Designing a minibinder for a PACMAD clade protein kinase domain

The site on this target, a protein kinase domain-containing protein from the PACMAD clade of grasses, poses a mixed chemical problem. Aromatic and aliphatic side chains lie among charged groups and exposed loop backbone, and any polar group a binder covers must give up its bonds to water.

The target sequence is: MGDLANEIEQLERVLFDTRAEPIKISYSVIKSITKGFAQVIGTGGFGVVYLGGLQNGLVAVKKIASKDLSDKEFLDEVTCLRKVKHNNIARFIGYCADTQLELMEVQGRQSLVAEEKRLLCFEYVPNGNLQHYLKGDILHRNS

The starting binder, 63 residues in three helices, is: MSSLSDEKRFLLQFHVKLGNPDIDEELVRRIVEEVERKVSPSDSFAKVLEVVAEFLDRVDAQQ

Predicted complex (target, then binder):
């Protein structure tokens, strides 16, 4: 079994076991479970949320927009997220904190640029979320 | 950007599960109001979820 498949299986086990702690996951796992970031399900100042899939359920993968955030600041956020637990809050199951070298075209030539890959992975529950309320009848009537 | 924007309301879609125990329409309104009172635009996402979890814990304790 390849390293990528083993990592995905580990994430599947975390999703299954509601008492498991979130794990660090590689950028390769993130690309695989989102099928190359194929489907955006939300955007804003927080960054971008992508749909991801595991054999045993769906996940929401949030890509962090802050390029100025240090590794320490991101990992402090991860630490805080680990403490949040409630039956009605989607579980935090994994995070990615990698630096990747990317070939980028700048003014017609290619350059290697270091990019920080910082992503958070959560359980996604499409049949029991706030979508009805986010369309706004209740949330907008009082403004 | 406003204090608690449509962005934070949108984020609640992905992180608050309806169902067991049930979260009804009134409780959703109260969750949004609690977040709006306690969270500023500069606060981290973890702060939003912390506020929601603490609020729901208090609601659970009242029942």
């Amino acid at each position: 079994m390849g390293d990528l498949a083993n990592e995905i299986e580990q994430l599947e086990r975390v999703l299954f076991d509601t008492r498991a702690e979130p794990i660090k996951i590689s950028y390769s796992v993130i690309k695989s479970i989102t099928k190359g970031f194929a489907q955006v399900i939300g955007t804003g100042g927080f960054g971008v949320v992508y749909l991801g899939g595991l054999q045993n359920g769906l996940v929401a993968v949030k890509k962090i927009a802050s390029k100025d955030l240090s590794d320490k600041e991101f990992l402090d956020e991860v630490t805080c997220l680990r403490k949040v637990k409630h039956n009605n809050i989607a579980r935090f199951i994994g995070y990615c904190a990698d630096t990747q070298l990317e070939l980028m075209e700048v003014q017609g030539r290619q350059s290697l640029v270091a990019e920080e890959k910082r992503l958070l992975c959560f359980e996604y529950v499409p049949n029991g979320n706030l979508q009805h309320y986010l369309k706004g009848d209740i949330l907008h009537r009082n403004s | 950007m406003s204090s608690l924007s449509d962005e934070k309301r949108f984020l609640l879609q992905f992180h608050v599960k309806l169902g067991n125990p049930d979260i009804d329409e009134e409780l959703v309104r109260r969750i949004v109001e609690e977040v709006e009172r306690k969270v500023s635009p500069s606060d981290s996402f973890a702060k939003v979820l912390e506020v929601v979890a603490e609020f729901l814990d208090r609601v659970d304790a009242q029942q």

All structures and changes in binding here come from a computer model, with nothing measured at the bench. Each variant is made from the parent, the best design so far, and compared with it. Residues belong to the binder unless marked as the target's.

1. What do V16I in helix 1 and E50K in helix 3 do to the starting design? They are expected to hurt. V16 rests against target L130, whereas the larger I16 only grazes target N88 in a shifted pose. Position 50 brushes target V84 with either charge. The lost hydrophobic contact may matter, but neither substitution is tested alone.

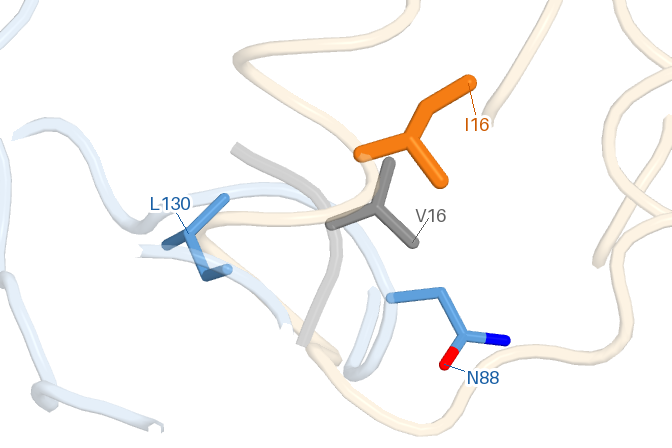
V16I near target N88 and L130, with the old side chain gray, the new one orange and target residues blue. Only one of the repeated predictions is pictured each time, with dashes for its possible hydrogen bonds; only those that persist from model to model count as bonds in the text.

2. How do F10Y and K17Q, both in helix 1, fare? The variant ranks worse, and the model cannot place it reliably. In the parent, F10 lies against target I41, G42 and F46, while K17 forms a salt bridge with target E123 and hydrogen bonds with target N87 and N88. Neutral glutamine cannot keep that bridge, a plausible cost, though the tyrosine hydroxyl may also interfere.

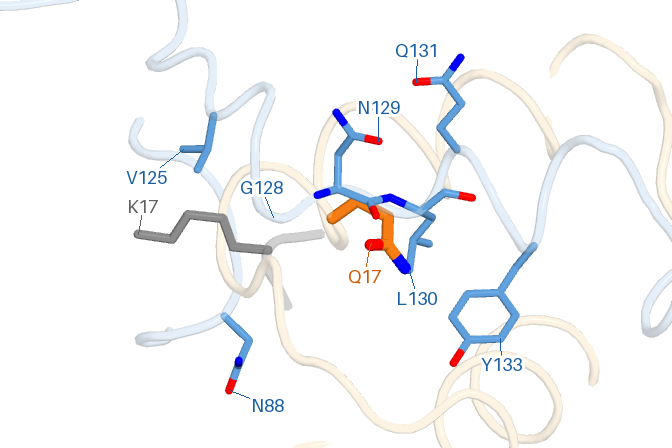
K17Q laid onto the parent's pose, with target residues including N88, V125 and L130.

3. What follows from Q13I and K17L in helix 1? They are predicted to weaken binding, and no dependable pose emerges. Q13 meets target Q131 and L134 in the parent. Both substitutions replace polar ends with hydrocarbon, and leucine offers target E123 no charge, so the lost lysine is again a suspect.

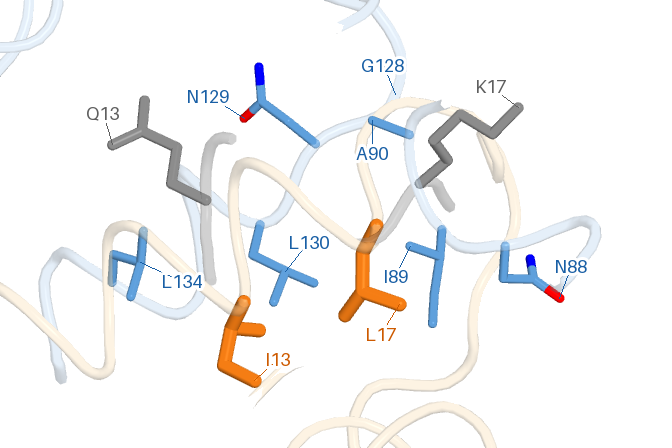
K17L and Q13I laid onto the parent's pose, near target N88, I89, L130 and L134.

4. What about V32F in helix 2 with D60G in helix 3? By the model, this variant is less likely to bind, and its placement is uncertain. Glycine removes the side chain that hydrogen-bonds to target H86 and tends to loosen helices. V32 has no lasting target contact, so a bulky ring there might disturb the binder's own packing.

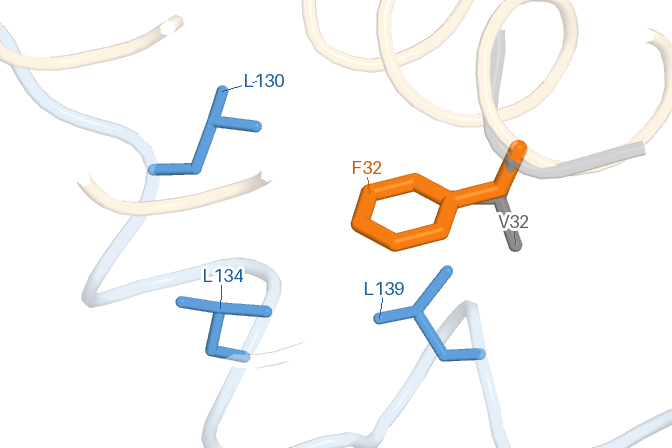
V32F laid onto the parent's pose, with target L130, L134 and L139.

5. How do F10Q and L11D in helix 1 compare with the parent? They are predicted to strengthen binding, and this variant becomes the parent. L11 simply leans on target F46. In a shifted pose, D11 keeps that contact, touches target G44, hydrogen-bonds to the backbone of target F46 and forms a salt bridge with target K62. Q10 gives up the packing of F10. A carboxylate seems well suited to loop backbone beside a lysine, although the substitutions share the credit.

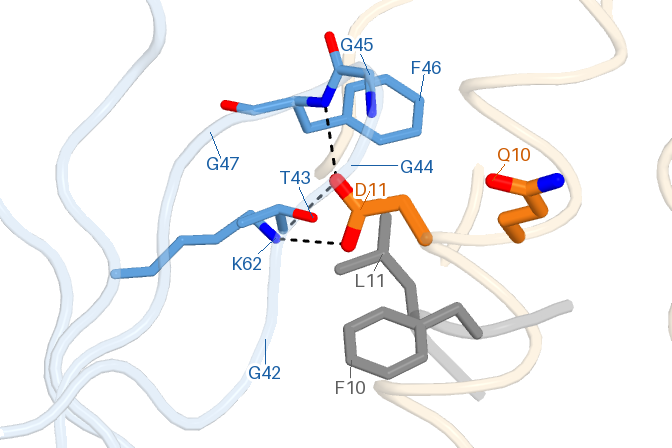
L11D and F10Q, with target G42 through G47 and K62.

6. What happens with N20M, in the loop after helix 1, and V52K in helix 3? The variant ranks far worse, with no trustworthy pose. In the parent, N20 hydrogen-bonds to target N88 and V52 sits against target I89. Methionine lacks the amide for that bond, and lysine brings charge to a hydrophobic contact, so either mismatch could be responsible.

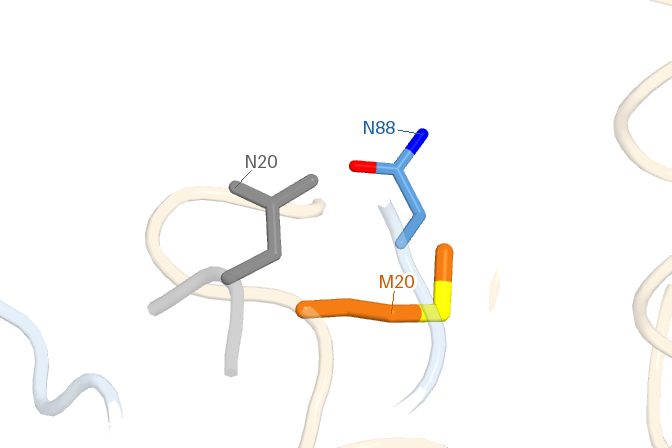
N20M beside target N88.

7. Where do L27S in helix 2 and D57T in helix 3 leave the design? They are expected to hurt. Serine loses the faint contact of L27 with target N88, while position 57 still just skims target H86. The pose moves and K8 leaves target G45 and F46, but the slight local changes do not explain why.

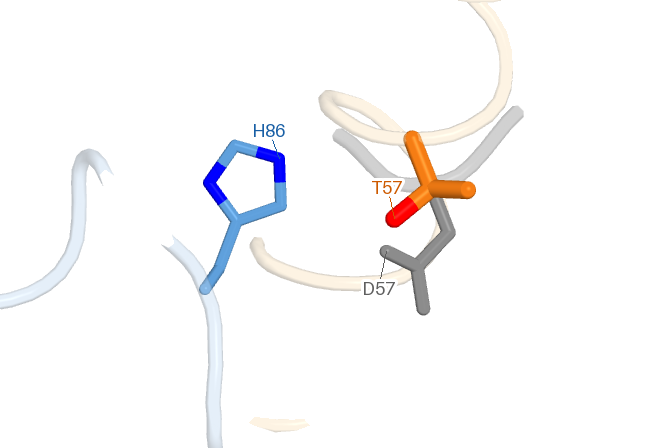
D57T beside target H86.

8. What is the effect of A46E and V48I in helix 3? Predicted binding weakens. A46 nestles against target E77, C80 and L81, with its backbone hydrogen-bonded to that glutamate. E46 keeps only target C80 and gains a salt bridge with target K83 as the pose shifts. I48 loses the contact V48 makes with target F46. A long acidic side chain probably fits poorly in a snug spot beside another acid.

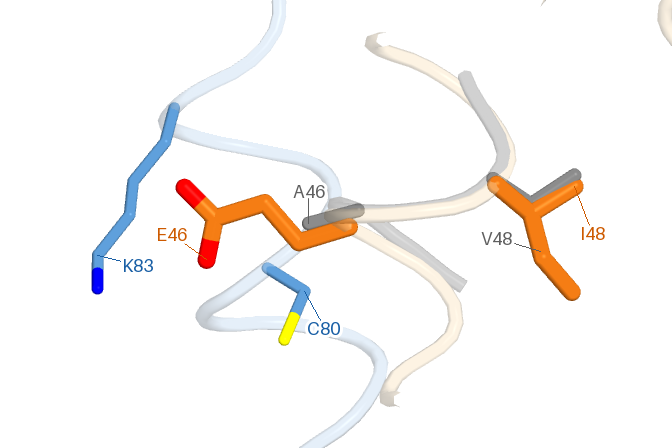
A46E and V48I with target C80 and K83, the parent laid onto the variant's pose.

9. How does the model judge D43G, in the loop before helix 3, together with A46G? It ranks them worse. G46 retains the backbone hydrogen bond to target E77 but loses alanine's packing against target E77, C80 and L81. Position 43 remains only marginally in touch with target F46. The missing methyl group is a likely cost, and two glycines may also add unwanted flexibility.

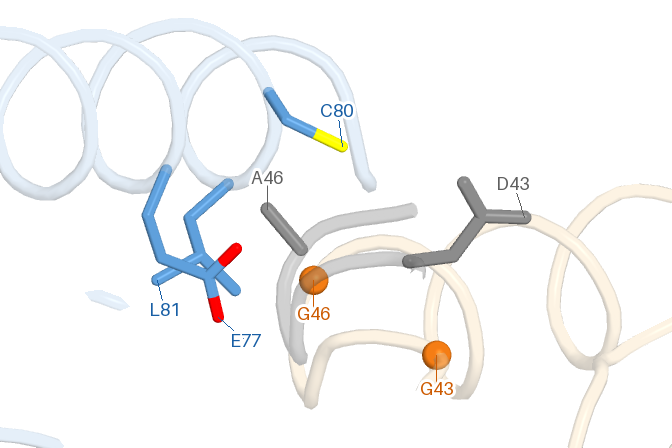
A46G and D43G, with target E77, C80 and L81.

10. What do P21K and I23M do in the loop after helix 1? They make binding less likely, by the model. P21 lies along target V125, P126 and N127. In the variant's altered pose, both K21 and M23 settle against target N88 instead. Proline's rigid ring may hold the loop in a shape that these flexible side chains cannot maintain.

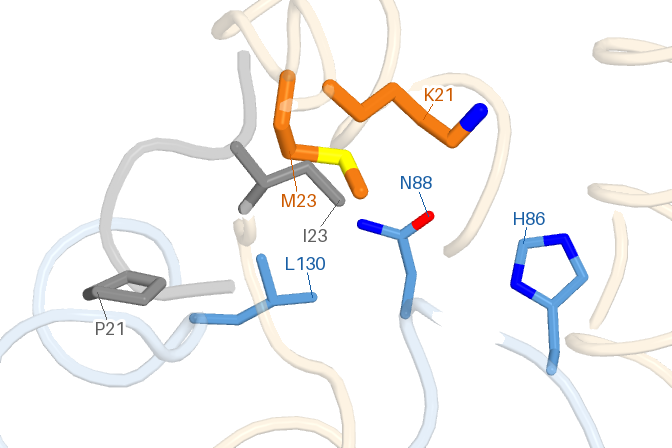
P21K and I23M with target H86, N88 and L130, the parent laid onto the variant's pose.

11. What comes of D11Y in helix 1 and L56M in helix 3? They are predicted to weaken binding greatly. With the pose shifted, Y11 touches target F46 and hydrogen-bonds to target E77, but the salt bridge to target K62 and the bond to the loop backbone are gone. M56 keeps target H86 while trading target I89 for N88. The result fits the idea that position 11 benefits from a compact negative charge.

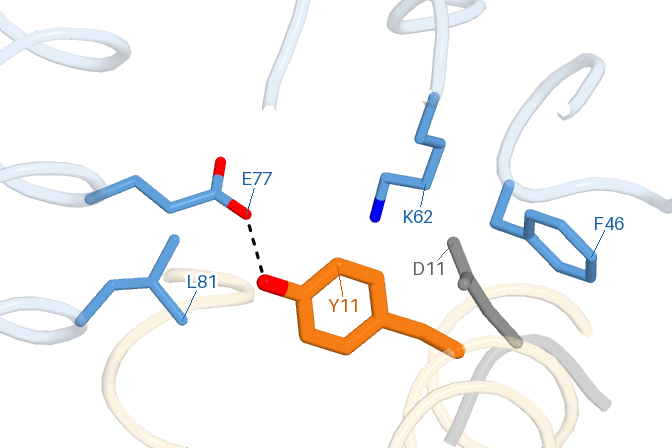
D11Y with target F46, K62, E77 and L81, the parent laid onto the variant's pose.

12. How does V16I fare when paired with L18N in the following loop? The pair is expected to help, and the variant becomes the parent. L18 contacts target A60, A90 and Y124 and shares a backbone hydrogen bond with target V125. N18 stays against target Y124 and uses its side chain to bond to the backbone of target E123 and V125. Next door, G19 gains backbone bonds with target V125 and L130. Position 16 grazes target N88 before and after, so the new polar network is the likelier explanation, though it is not isolated.

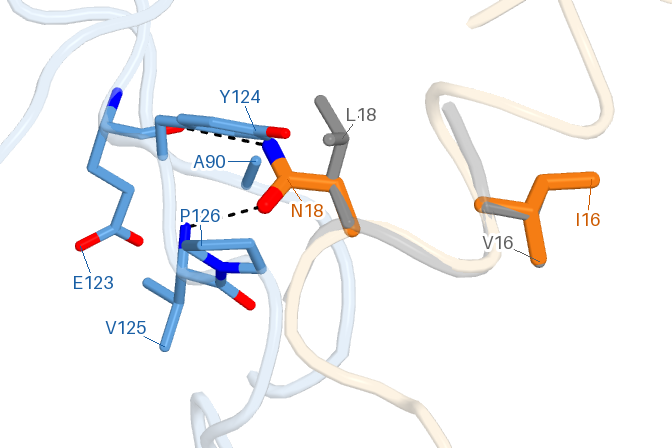
L18N and V16I with target A90 and E123 through P126, the parent laid onto the variant's pose.

13. What about K8E in helix 1 with G19A in the loop? This variant ranks far worse. A19 presses against target N88, I89 and A90 and loses glycine's backbone bonds to target V125 and L130. N20 also loses its bond to the backbone of target N88. E8 touches target G45 and F46 just as K8 does, so those contacts reveal no cost of the charge reversal.

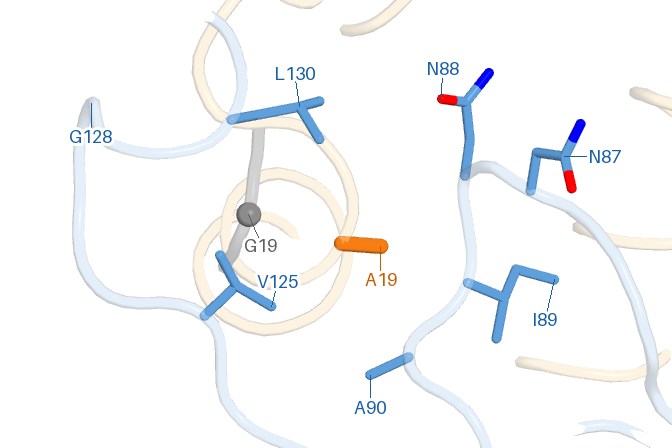
G19A with target N87 through A90, V125, G128 and L130.

14. What happens when G19A comes with E50K in helix 3? The combination is expected to hurt. Position 50 stays against target C80, while A19 makes the same exchange of backbone bonds for packing, and L49 loses target F122. Glycine may permit a close approach or backbone turn that even a methyl group obstructs.

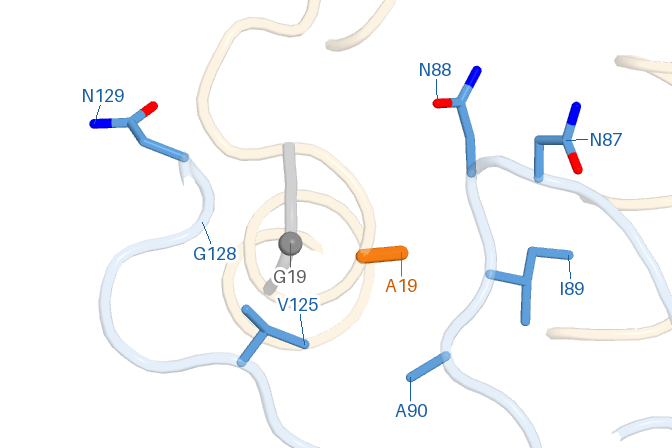
G19A with target N87 through A90, V125, G128 and N129.

15. And G19A with D57A in helix 3? Binding is predicted to weaken. Position 57 hardly reaches target H86 either way. The glycine's bonds vanish again, the pose shifts, and A46 loses its bond to target E77. The recurring pattern implicates G19A, and the steeper fall alongside K8E suggests that the charge reversal adds a penalty.

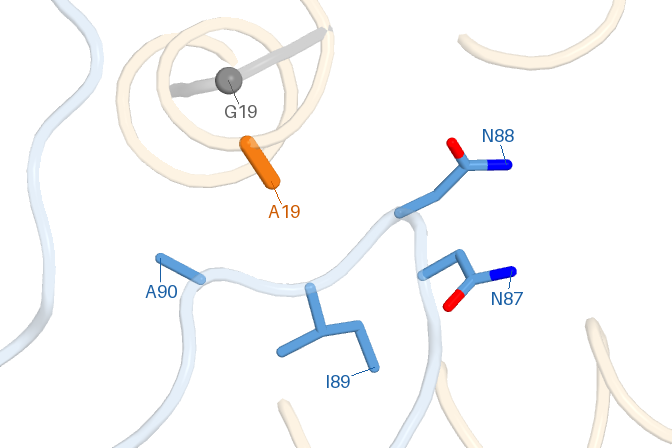
G19A with target N87 through A90, the parent laid onto the variant's pose.

16. What results from E7L and F14S in helix 1? The model finds the variant less likely to bind. L7 preserves the backbone hydrogen bond with target G45, which requires no particular side chain. Serine, however, cannot replace the ring of F14 against target I41 and Y124. The side-chain bonds of N18 and the bond from G19 to target V125 also go, although N18 gains a backbone bond there. The ring may help seat the loop.

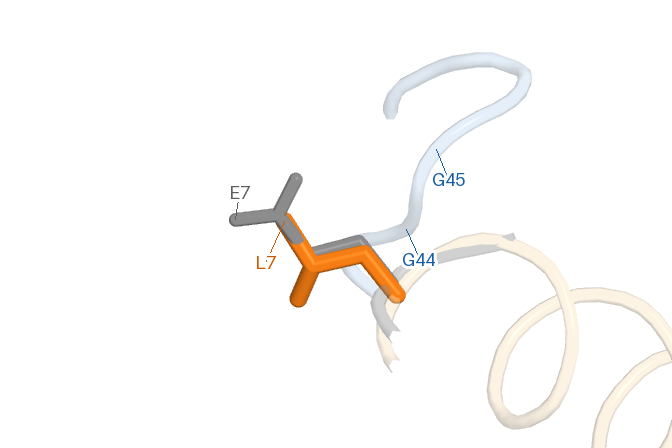
E7L with target G44 and G45.

The best design overall is variant 12, which carries F10Q, L11D, V16I and L18N. It ranks far better than the start, and its interface is predicted with confidence.

Its sequence is: MSSLSDEKRQDLQFHIKNGNPDIDEELVRRIVEEVERKVSPSDSFAKVLEVVAEFLDRVDAQQ

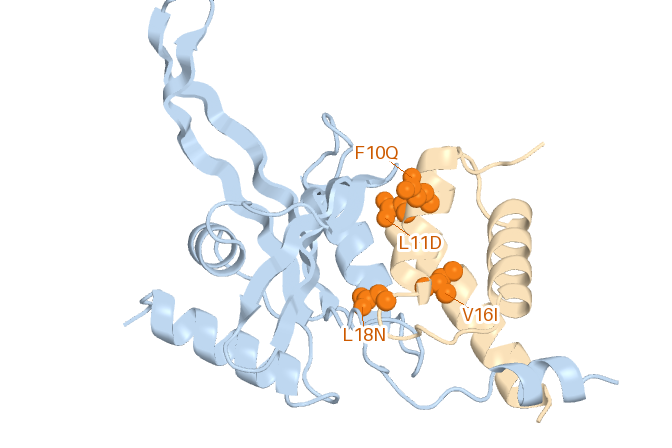
The final complex, with the target pale blue, the binder pale orange and side chains that differ from the start as orange spheres.

On helix 1, the predictions favor a short acidic side chain at position 11, pairing with target K62 and the backbone of target F46 and G47. They also favor keeping K8 beside target G45 and F46, and an aromatic ring at 14 against target I41 and Y124. K17 appears useful in the starting pose but is not among the final contacts.

In the following loop, they favor hydrogen bonding and backbone shape: asparagine at 18 for the backbone of target E123 and V125, glycine at 19, asparagine at 20 for target N88, and proline at 21.

Helix 3 supplies mostly nonpolar packing. A small alanine at 46 fits against target E77, C80 and L81, while F45, V48, L49, V52 and L56 together cover target F46, V84, I89 and F122. D60 adds a hydrogen bond to target H86.

Because substitutions come in pairs, each single preference is an inference. With that caution, the predictions argue against a bulky neutral residue at 11, serine at 14, even a methyl group at 19, methionine at 20, glutamate or glycine at 46, and a positive charge at 52.